Editing a nanobody against sulfide:quinone oxidoreductase

The target is sulfide:quinone oxidoreductase from Gammaproteobacteria.

Target sequence: MKAKQVTDDFAVAEQLTADDVDMMAAAGFKTIICNRPDGESHGQPLRAEIQAVAEDHDMVFKYIPVVSGQLSLEDVAAFTEALDEAPKPVLAYCRSGTRSIQLWGLASGLKGMAPEEVVRLGAQAGYDLNGVAGWLAQQSEG

Starting nanobody, numbered sequentially along the chain: DVQLQASGGGSVQAGGSLRLSCVASQNILDFGLMGWYRQVPGSQRERVALILGNGIIYAGSVEGRFTISRDNAKNSIYLQMNNLKPEDSAVYYCRADGKDSYWGQGTQVTVSS

Folding the sequences together gives this model.
Amino acid sequence: MKAKQVTDDFAVAEQLTADDVDMMAAAGFKTIICNRPDGESHGQPLRAEIQAVAEDHDMVFKYIPVVSGQLSLEDVAAFTEALDEAPKPVLAYCRSGTRSIQLWGLASGLKGMAPEEVVRLGAQAGYDLNGVAGWLAQQSEG
Amino acid sequence: DVQLQASGGGSVQAGGSLRLSCVASQNILDFGLMGWYRQVPGSQRERVALILGNGIIYAGSVEGRFTISRDNAKNSIYLQMNNLKPEDSAVYYCRADGKDSYWGQGTQVTVSS
């Protein structure tokens, strides 16, 4: 299980197992956000199983499912609210971490993080966020 | 330091209209997210209408009845509320996200039957 640090307060990961949640609790994470709809892959852990383990550790659990390729403004709004309200540090996961870090990048950019910094932090965590940065640049032209 | 001042609340009968205003103390082009939330006592604040960059979203319960707009010259956003219902009664808060999340103090809307 590999949590990929993005900022001091936020990390992303691939699909979690119950054992991974135990490790995230020991590492001090206070919130898990699941961005993966149930039923995407054979053998995928149910979100409710992950949630139950997180809540047994007194972690906050939030479910903001994003269908691959169908990230919407409603998803960004929900993710922005979750980051604002949730106890830190936060771990977000999906299948590969990509949807989770895209949501983070959009939320962070809409809160004023420079698109170049979004790209830099994304690359530090192992993700290419140039598409997110392009979208953000177009939004600030309004 | 950002300050948001919400106004325009009041009492109206069901079917009536109100227009809320929110004036920011700085240039609203600096915010990527602006909008309106509402809260009834004992509940969490709920989204009503947001401007996210160039996009707009509405809560399903208000879609078609409420319209959010922005006036950059006046550093303001507005919420036009038409065909008001008793369930729209709440304290309405404006929100803007820049470096941090900023909230106005709220304005009370009361809709009577």

Every structure and outcome here is computed by a structure prediction model, and no binding has been measured.

The first variant makes three edits to the binder: tyrosine in place of Leu52, glutamate in place of Asp97 and threonine in place of Ser101. Leu52, in CDR2, rests against the target's Leu73, Ala77 and Leu110. In CDR3, Asp97 lies against target Lys111, and Ser101 hydrogen-bonds to target Asp84 and Lys111. The variant scores far below the starting design, which remains the template, meaning the best design so far. The model cannot place the variant reliably. A bulky tyrosine may fit poorly where leucine sat, but the three effects cannot be separated.

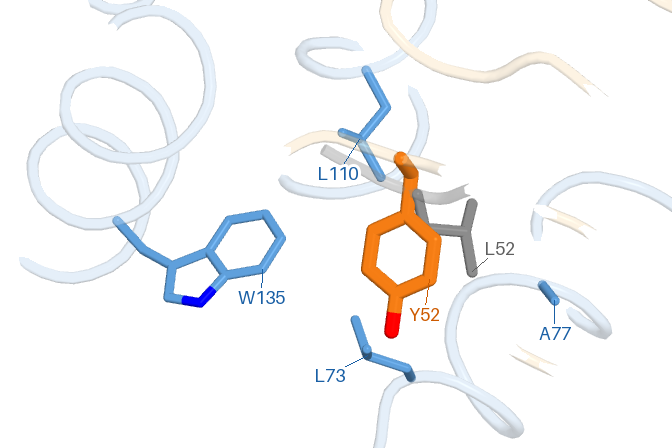
Tyrosine in place of Leu52, overlaid on the template's pose, with the old side chain gray, the new one orange and target Leu73, Ala77, Leu110 and Trp135 blue. Each close-up shows one of several predicted models, with close polar atoms joined by dashes; only those that persist from model to model count as bonds in the text.

The next variant has leucine in place of Gly32, glutamate in place of Leu52 and valine in place of Gly53. Gly32, in CDR1, shares a backbone hydrogen bond with target Leu110. Leu52 covers the nonpolar patch just described, and Gly53 only grazes target Leu110 and Gln139. The calculation strongly disfavors this combination and finds no dependable arrangement for the complex. Burying a charge among leucines is a plausible cause, although either glycine edit could contribute.

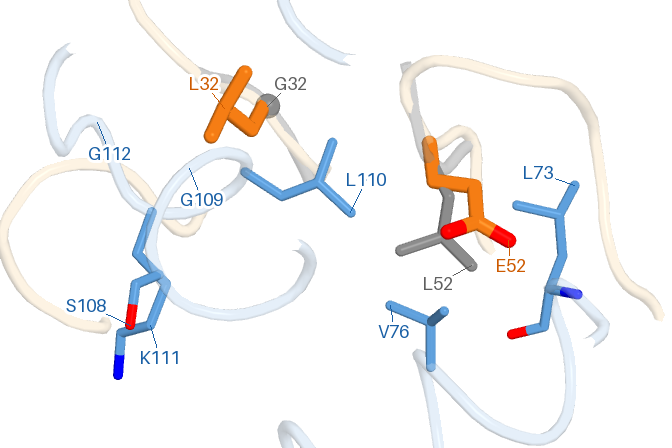
Glutamate in place of Leu52 and leucine in place of Gly32, overlaid on the template's pose near target Leu73, Val76 and Ser108 through Gly112.

Leucine in place of Gly32 is now tried alone, at the position whose backbone bonds to target Leu110. It scores far above the template and is carried forward. Leu32 lies against target Leu110 and Gln139, and binder Asn54 gains a hydrogen bond to Gln139. The added nonpolar contact, which glycine cannot supply, probably outweighs two apparent costs at target Asp84: binder Ser101 loses its hydrogen bond there, and binder Asp97 brings a like charge close. The previous variant's decline therefore seems to involve its edits at 52 or 53.

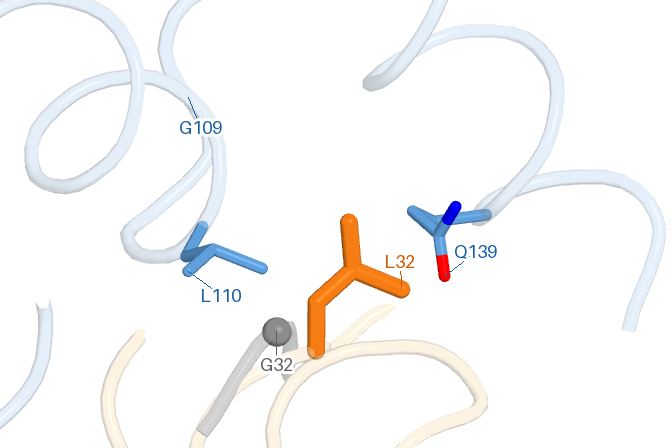
Leucine in place of Gly32, with target Gly109, Leu110 and Gln139.

Asparagine in place of Leu32 then alters the side chain that meets target Leu110 and Gln139. This variant falls far below the template, and its position on the target becomes uncertain. Asparagine is close to leucine in size, but its amide needs hydrogen-bond partners when removed from water, and the side chain of Leu110 offers none. Filling the space is apparently not enough.

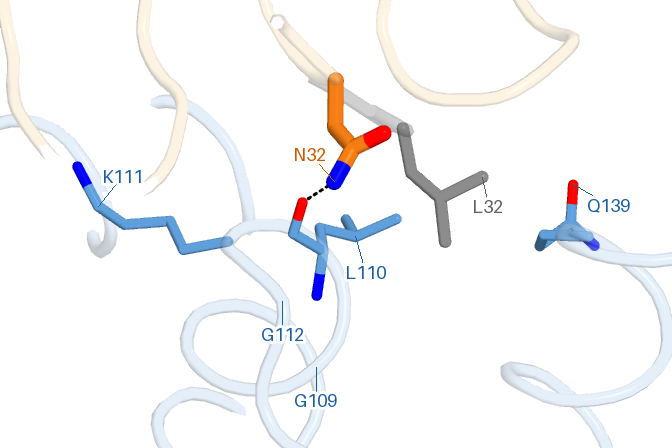
Asparagine in place of Leu32, with target Gly109 through Gly112 and Gln139.

Another variant combines isoleucine in place of Leu33, valine in place of Gly53 and asparagine in place of Ile57. Leu33, in CDR1, contacts target Leu110. In CDR2, Gly53 brushes target Leu110 and Gln139, while Ile57 leans on target Leu73 and Glu74. The set is heavily disfavored by the calculation, with no trustworthy pose to inspect. Asparagine may give up nonpolar contact, and the other two edits add branching near the backbone, but none can be singled out.

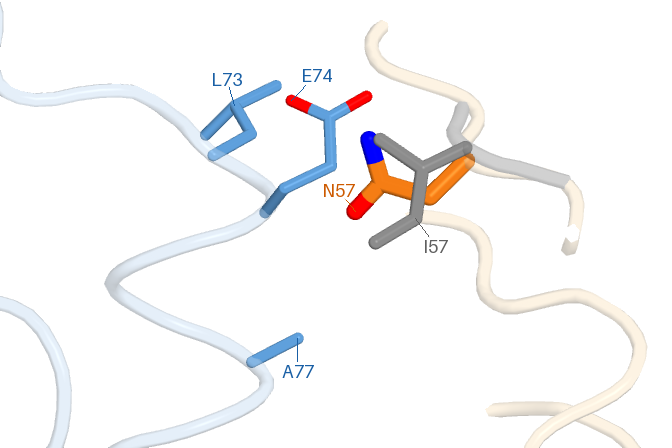
Asparagine in place of Ile57, overlaid on the template's pose beside target Leu73, Glu74 and Ala77.

Next come tyrosine in place of Leu50, tyrosine in place of Asn54 and glutamate in place of Lys99. In CDR2, Leu50 just reaches target Ala77, while Asn54 rests on target Gln139 and hydrogen-bonds to it through both backbone and side chain. Lys99, in CDR3, has only slight contact with target Lys111. The result scores far below the template, and the model settles on no clear complex. Crowding by the rings or loss of the asparagine's bonding could be responsible.

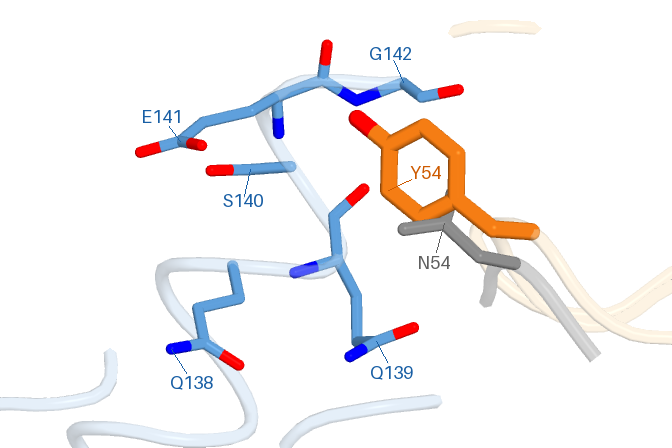
Tyrosine in place of Asn54, overlaid on the template's pose beside target Gln138 through Gly142.

Isoleucine in place of Leu33, a neighbor of target Leu110, is then tested by itself. It scores below the template. Ile33 still touches Leu110, binder Ser101 regains its bond to target Asp84, and binder Arg95 is no longer near the like charge of target Lys111. However, target Gln139 loses its contact with binder Leu32 and a hydrogen bond from binder Asn54. Moving the side chain's branch point seems to shift the binder at the expense of its hold on Gln139.

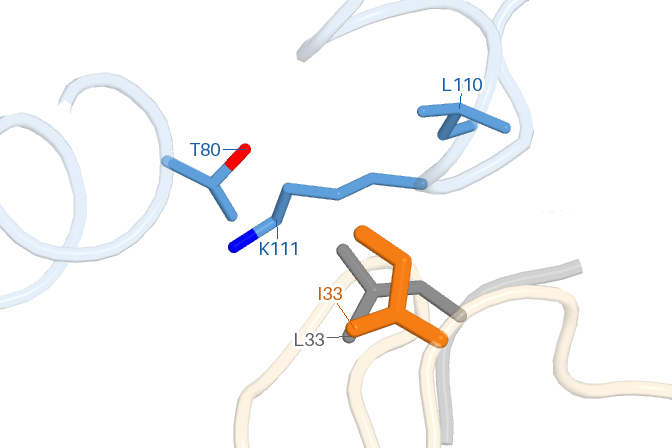
Isoleucine in place of Leu33, with target Thr80, Leu110 and Lys111.

Proline in place of Leu32 again changes the residue lying against target Leu110 and Gln139. The calculation disfavors it by a wide margin and cannot position the binder with confidence. Proline is nonpolar, but it has a short reach, lacks a backbone amide hydrogen and restricts the loop's shape. Any of these might explain why it cannot stand in for leucine.

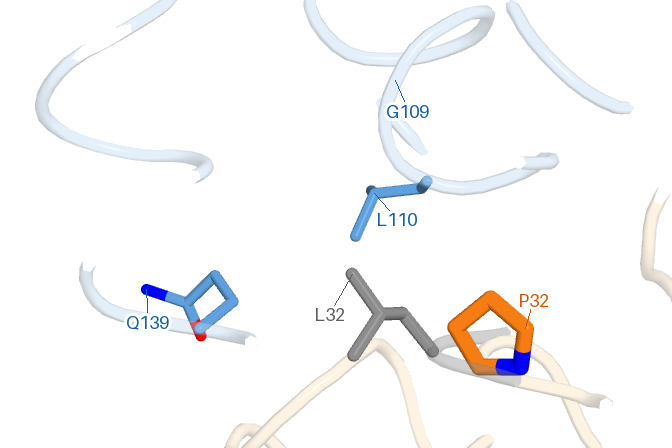
Proline in place of Leu32, with target Gly109, Leu110 and Gln139.

Glycine in place of Lys99 edits the CDR3 residue that only skims target Lys111. This variant is favored by the calculation and becomes the template, keeping Leu32. Gly99 forms a backbone-to-backbone hydrogen bond with Lys111, as Lys99 did in the starting design, and binder Asp97 no longer sits close to target Asp84. Glycine's flexibility probably lets the loop recover that bond, and removing a positive charge near a target lysine may also help.

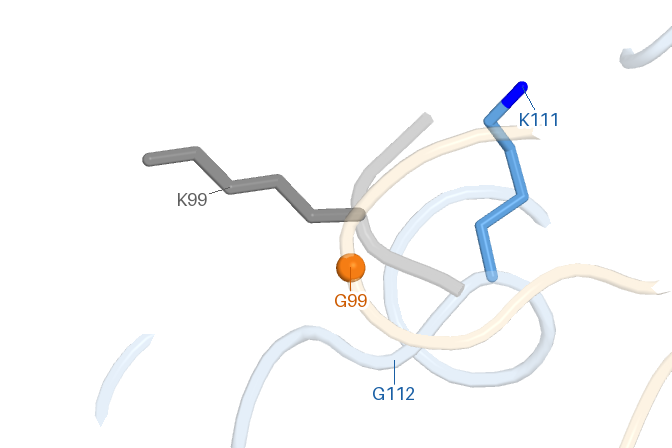
Glycine in place of Lys99, with target Lys111 and Gly112.

The following variant puts arginine in place of Asn54, which in this template bonds to the backbone of target Gln138 as well as holding Gln139. It scores about level with the template and is not kept. Arg54 still lies against Gln139 and bonds to it through its own backbone, but trades the side-chain bonds to Gln138 and Gln139 for bonding to the backbone of target Glu141. The gain and losses appear to cancel.

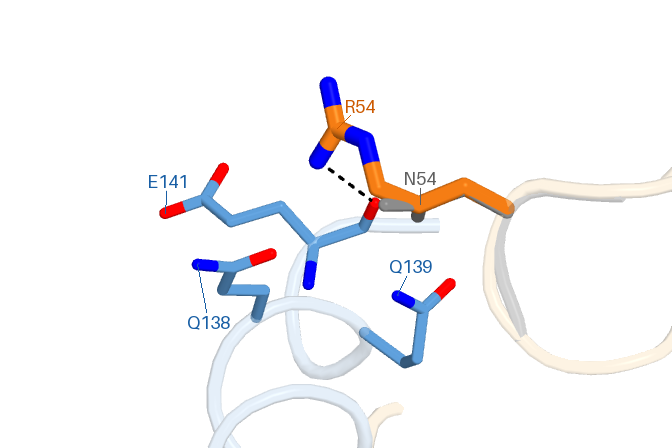
Arginine in place of Asn54, with target Gln138, Gln139 and Glu141.

Aspartate in place of Leu52 changes a residue now nestled against target Leu73 and Leu110. The variant scores far below the template, and no reliable pose emerges. As a single edit, it shows that position 52 matters in its own right. A short carboxylate would cover the two leucines poorly and be costly to strip of water.

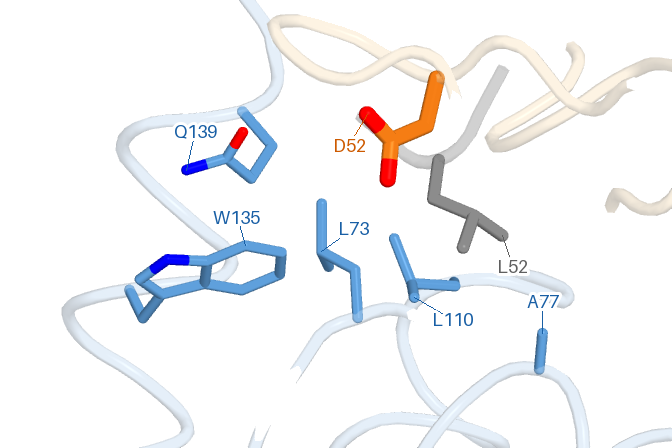
Aspartate in place of Leu52, overlaid on the template's pose among target Leu73, Ala77, Leu110, Trp135 and Gln139.

Glutamine in place of Leu33 comes next. In the current template, Leu33 both presses against target Leu110 and shares a backbone hydrogen bond with it. The edit is strongly disfavored by the calculation. Gln33 makes only glancing contact with target Thr80, Leu110 and Lys111, and the backbone bond is gone. Together with the isoleucine result, this suggests that the site needs leucine's shape as well as its nonpolar character.

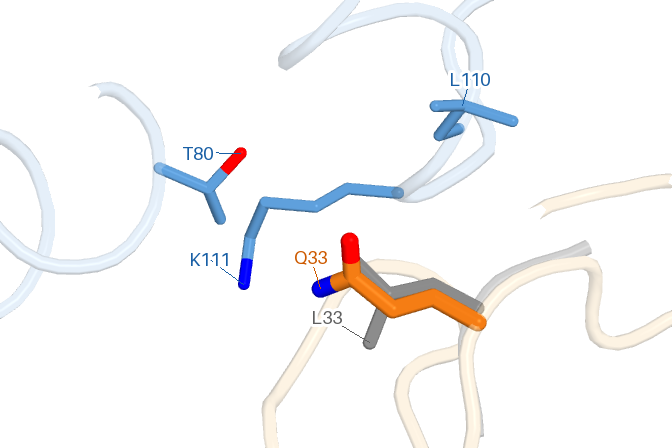
Glutamine in place of Leu33, with target Thr80, Leu110 and Lys111.

A further variant carries serine in place of Leu29, arginine in place of Asn54 and threonine in place of Ser101. Leu29, in CDR1, has no consistent contact with the target, Asn54 bonds to target Gln138 and Gln139, and Ser101 bonds to target Lys111. This one scores above the template, and all three edits are carried forward. Arg54 bonds to the backbones of target Gln138 and Glu141 while staying against Gln139, Thr101 keeps the bond to Lys111, and binder Leu32 gains contact with target Ser140. Broader contact with the end of the target chain may explain the gain. Still, arginine alone made no clear difference and neither other edit is isolated, so the credit belongs to the set.

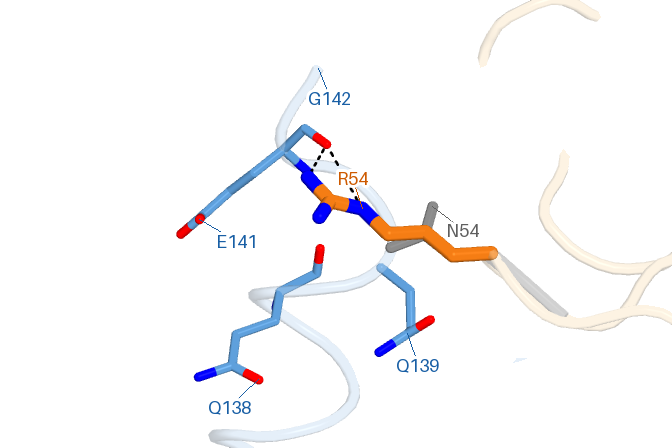
Arginine in place of Asn54, with target Gln138, Gln139, Glu141 and Gly142.

Phenylalanine in place of Ile57 alters the CDR2 residue spanning target Leu73 and Glu74. The calculation puts it far below the template. Phe57 keeps the contact with Glu74 but loses Leu73, suggesting that a large flat ring cannot follow this helix surface as isoleucine does.

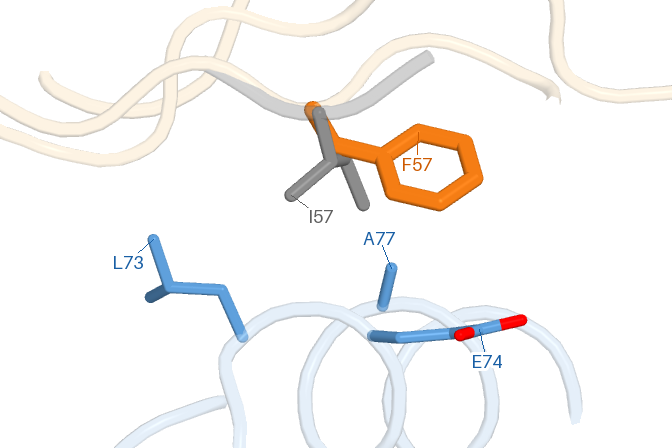
Phenylalanine in place of Ile57, with target Leu73, Glu74 and Ala77.

Glutamate in place of Gly98 changes a CDR3 residue in marginal contact with target Lys111. The calculation neither favors nor disfavors it, so the template stands. Glu98 remains at the fringe and forms no salt bridge with the lysine. Its charge probably stays in water, where it contributes little.

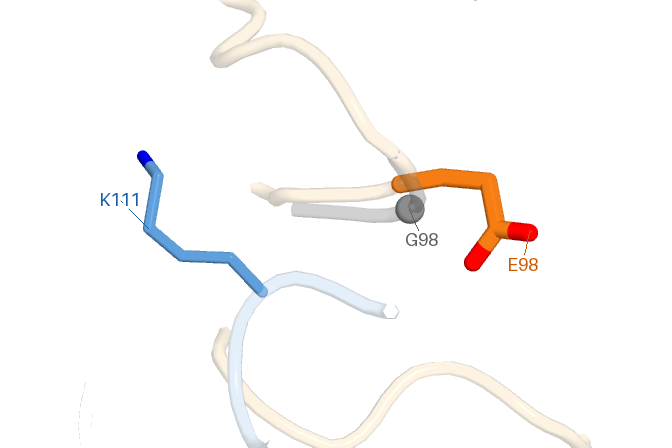
Glutamate in place of Gly98, with target Lys111.

Lysine in place of Leu52 returns to the side chain covering target Leu73 and Leu110. It scores far below the template, with no convincing placement on the target. Since aspartate and lysine each cause a large decline, the likely problem is putting charge of either sign on this nonpolar patch.

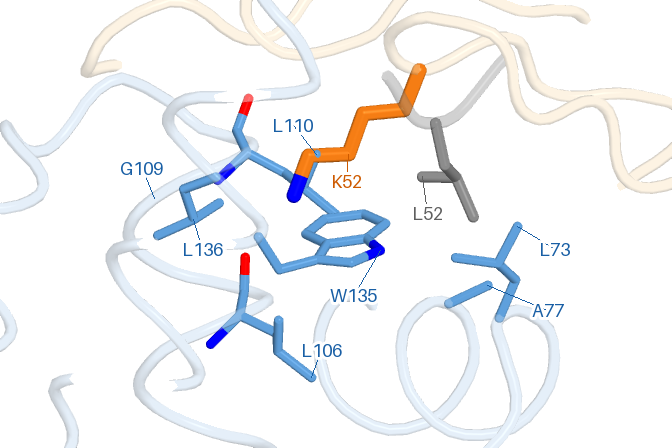
Lysine in place of Leu52, overlaid on the template's pose among target Leu73, Ala77, Leu106, Gly109, Leu110, Trp135 and Leu136.

The best design overall differs from the start by Ser29, Leu32, Arg54, Gly99 and Thr101. It scores far above the starting nanobody, and its interface is predicted with confidence.

Final sequence: DVQLQASGGGSVQAGGSLRLSCVASQNISDFLLMGWYRQVPGSQRERVALILGRGIIYAGSVEGRFTISRDNAKNSIYLQMNNLKPEDSAVYYCRADGGDTYWGQGTQVTVSS

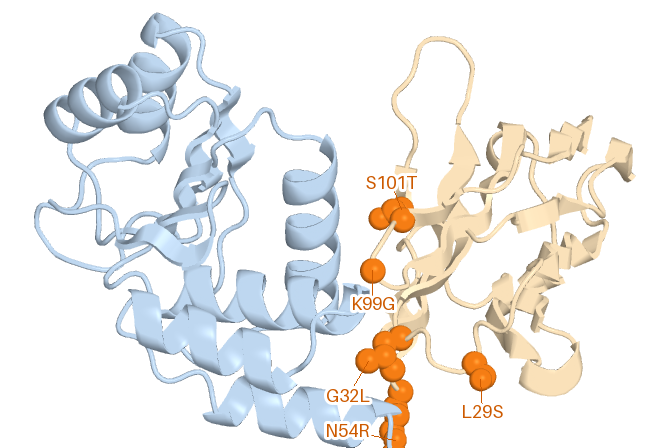
The whole final complex, with the target pale blue, the binder pale orange and the side chains that differ from the start shown as orange spheres.

Against this target, the predictions favor an aliphatic core: binder Leu32, Leu33 and Leu52 around target Leu110, with binder Leu52 and Ile57 covering target Leu73. Leucine at 32 is the largest gain traced to one edit. The predictions disfavor charge at 52, polar amides at 32 or 33, and proline at 32. Shape counts too, since even the nonpolar isoleucine at 33 and phenylalanine at 57 score lower.

Around that core, the favored design makes polar contacts. Framework Tyr37 hydrogen-bonds to target Glu81 and framework Arg47 forms a salt bridge with it. Binder Arg95 and Asp97 form salt bridges with target Asp84 and Lys111, respectively, although Arg95 also sits near that lysine's like charge. None of these four is edited alone, so their importance is inferred from the modelled structure. The predictions prefer glycine to lysine at 99, where the backbone bonds to target Lys111, and accept a small hydroxyl side chain at 101 to meet the same residue. At 54 they accept either asparagine or arginine, both able to hydrogen-bond to the end of the target chain.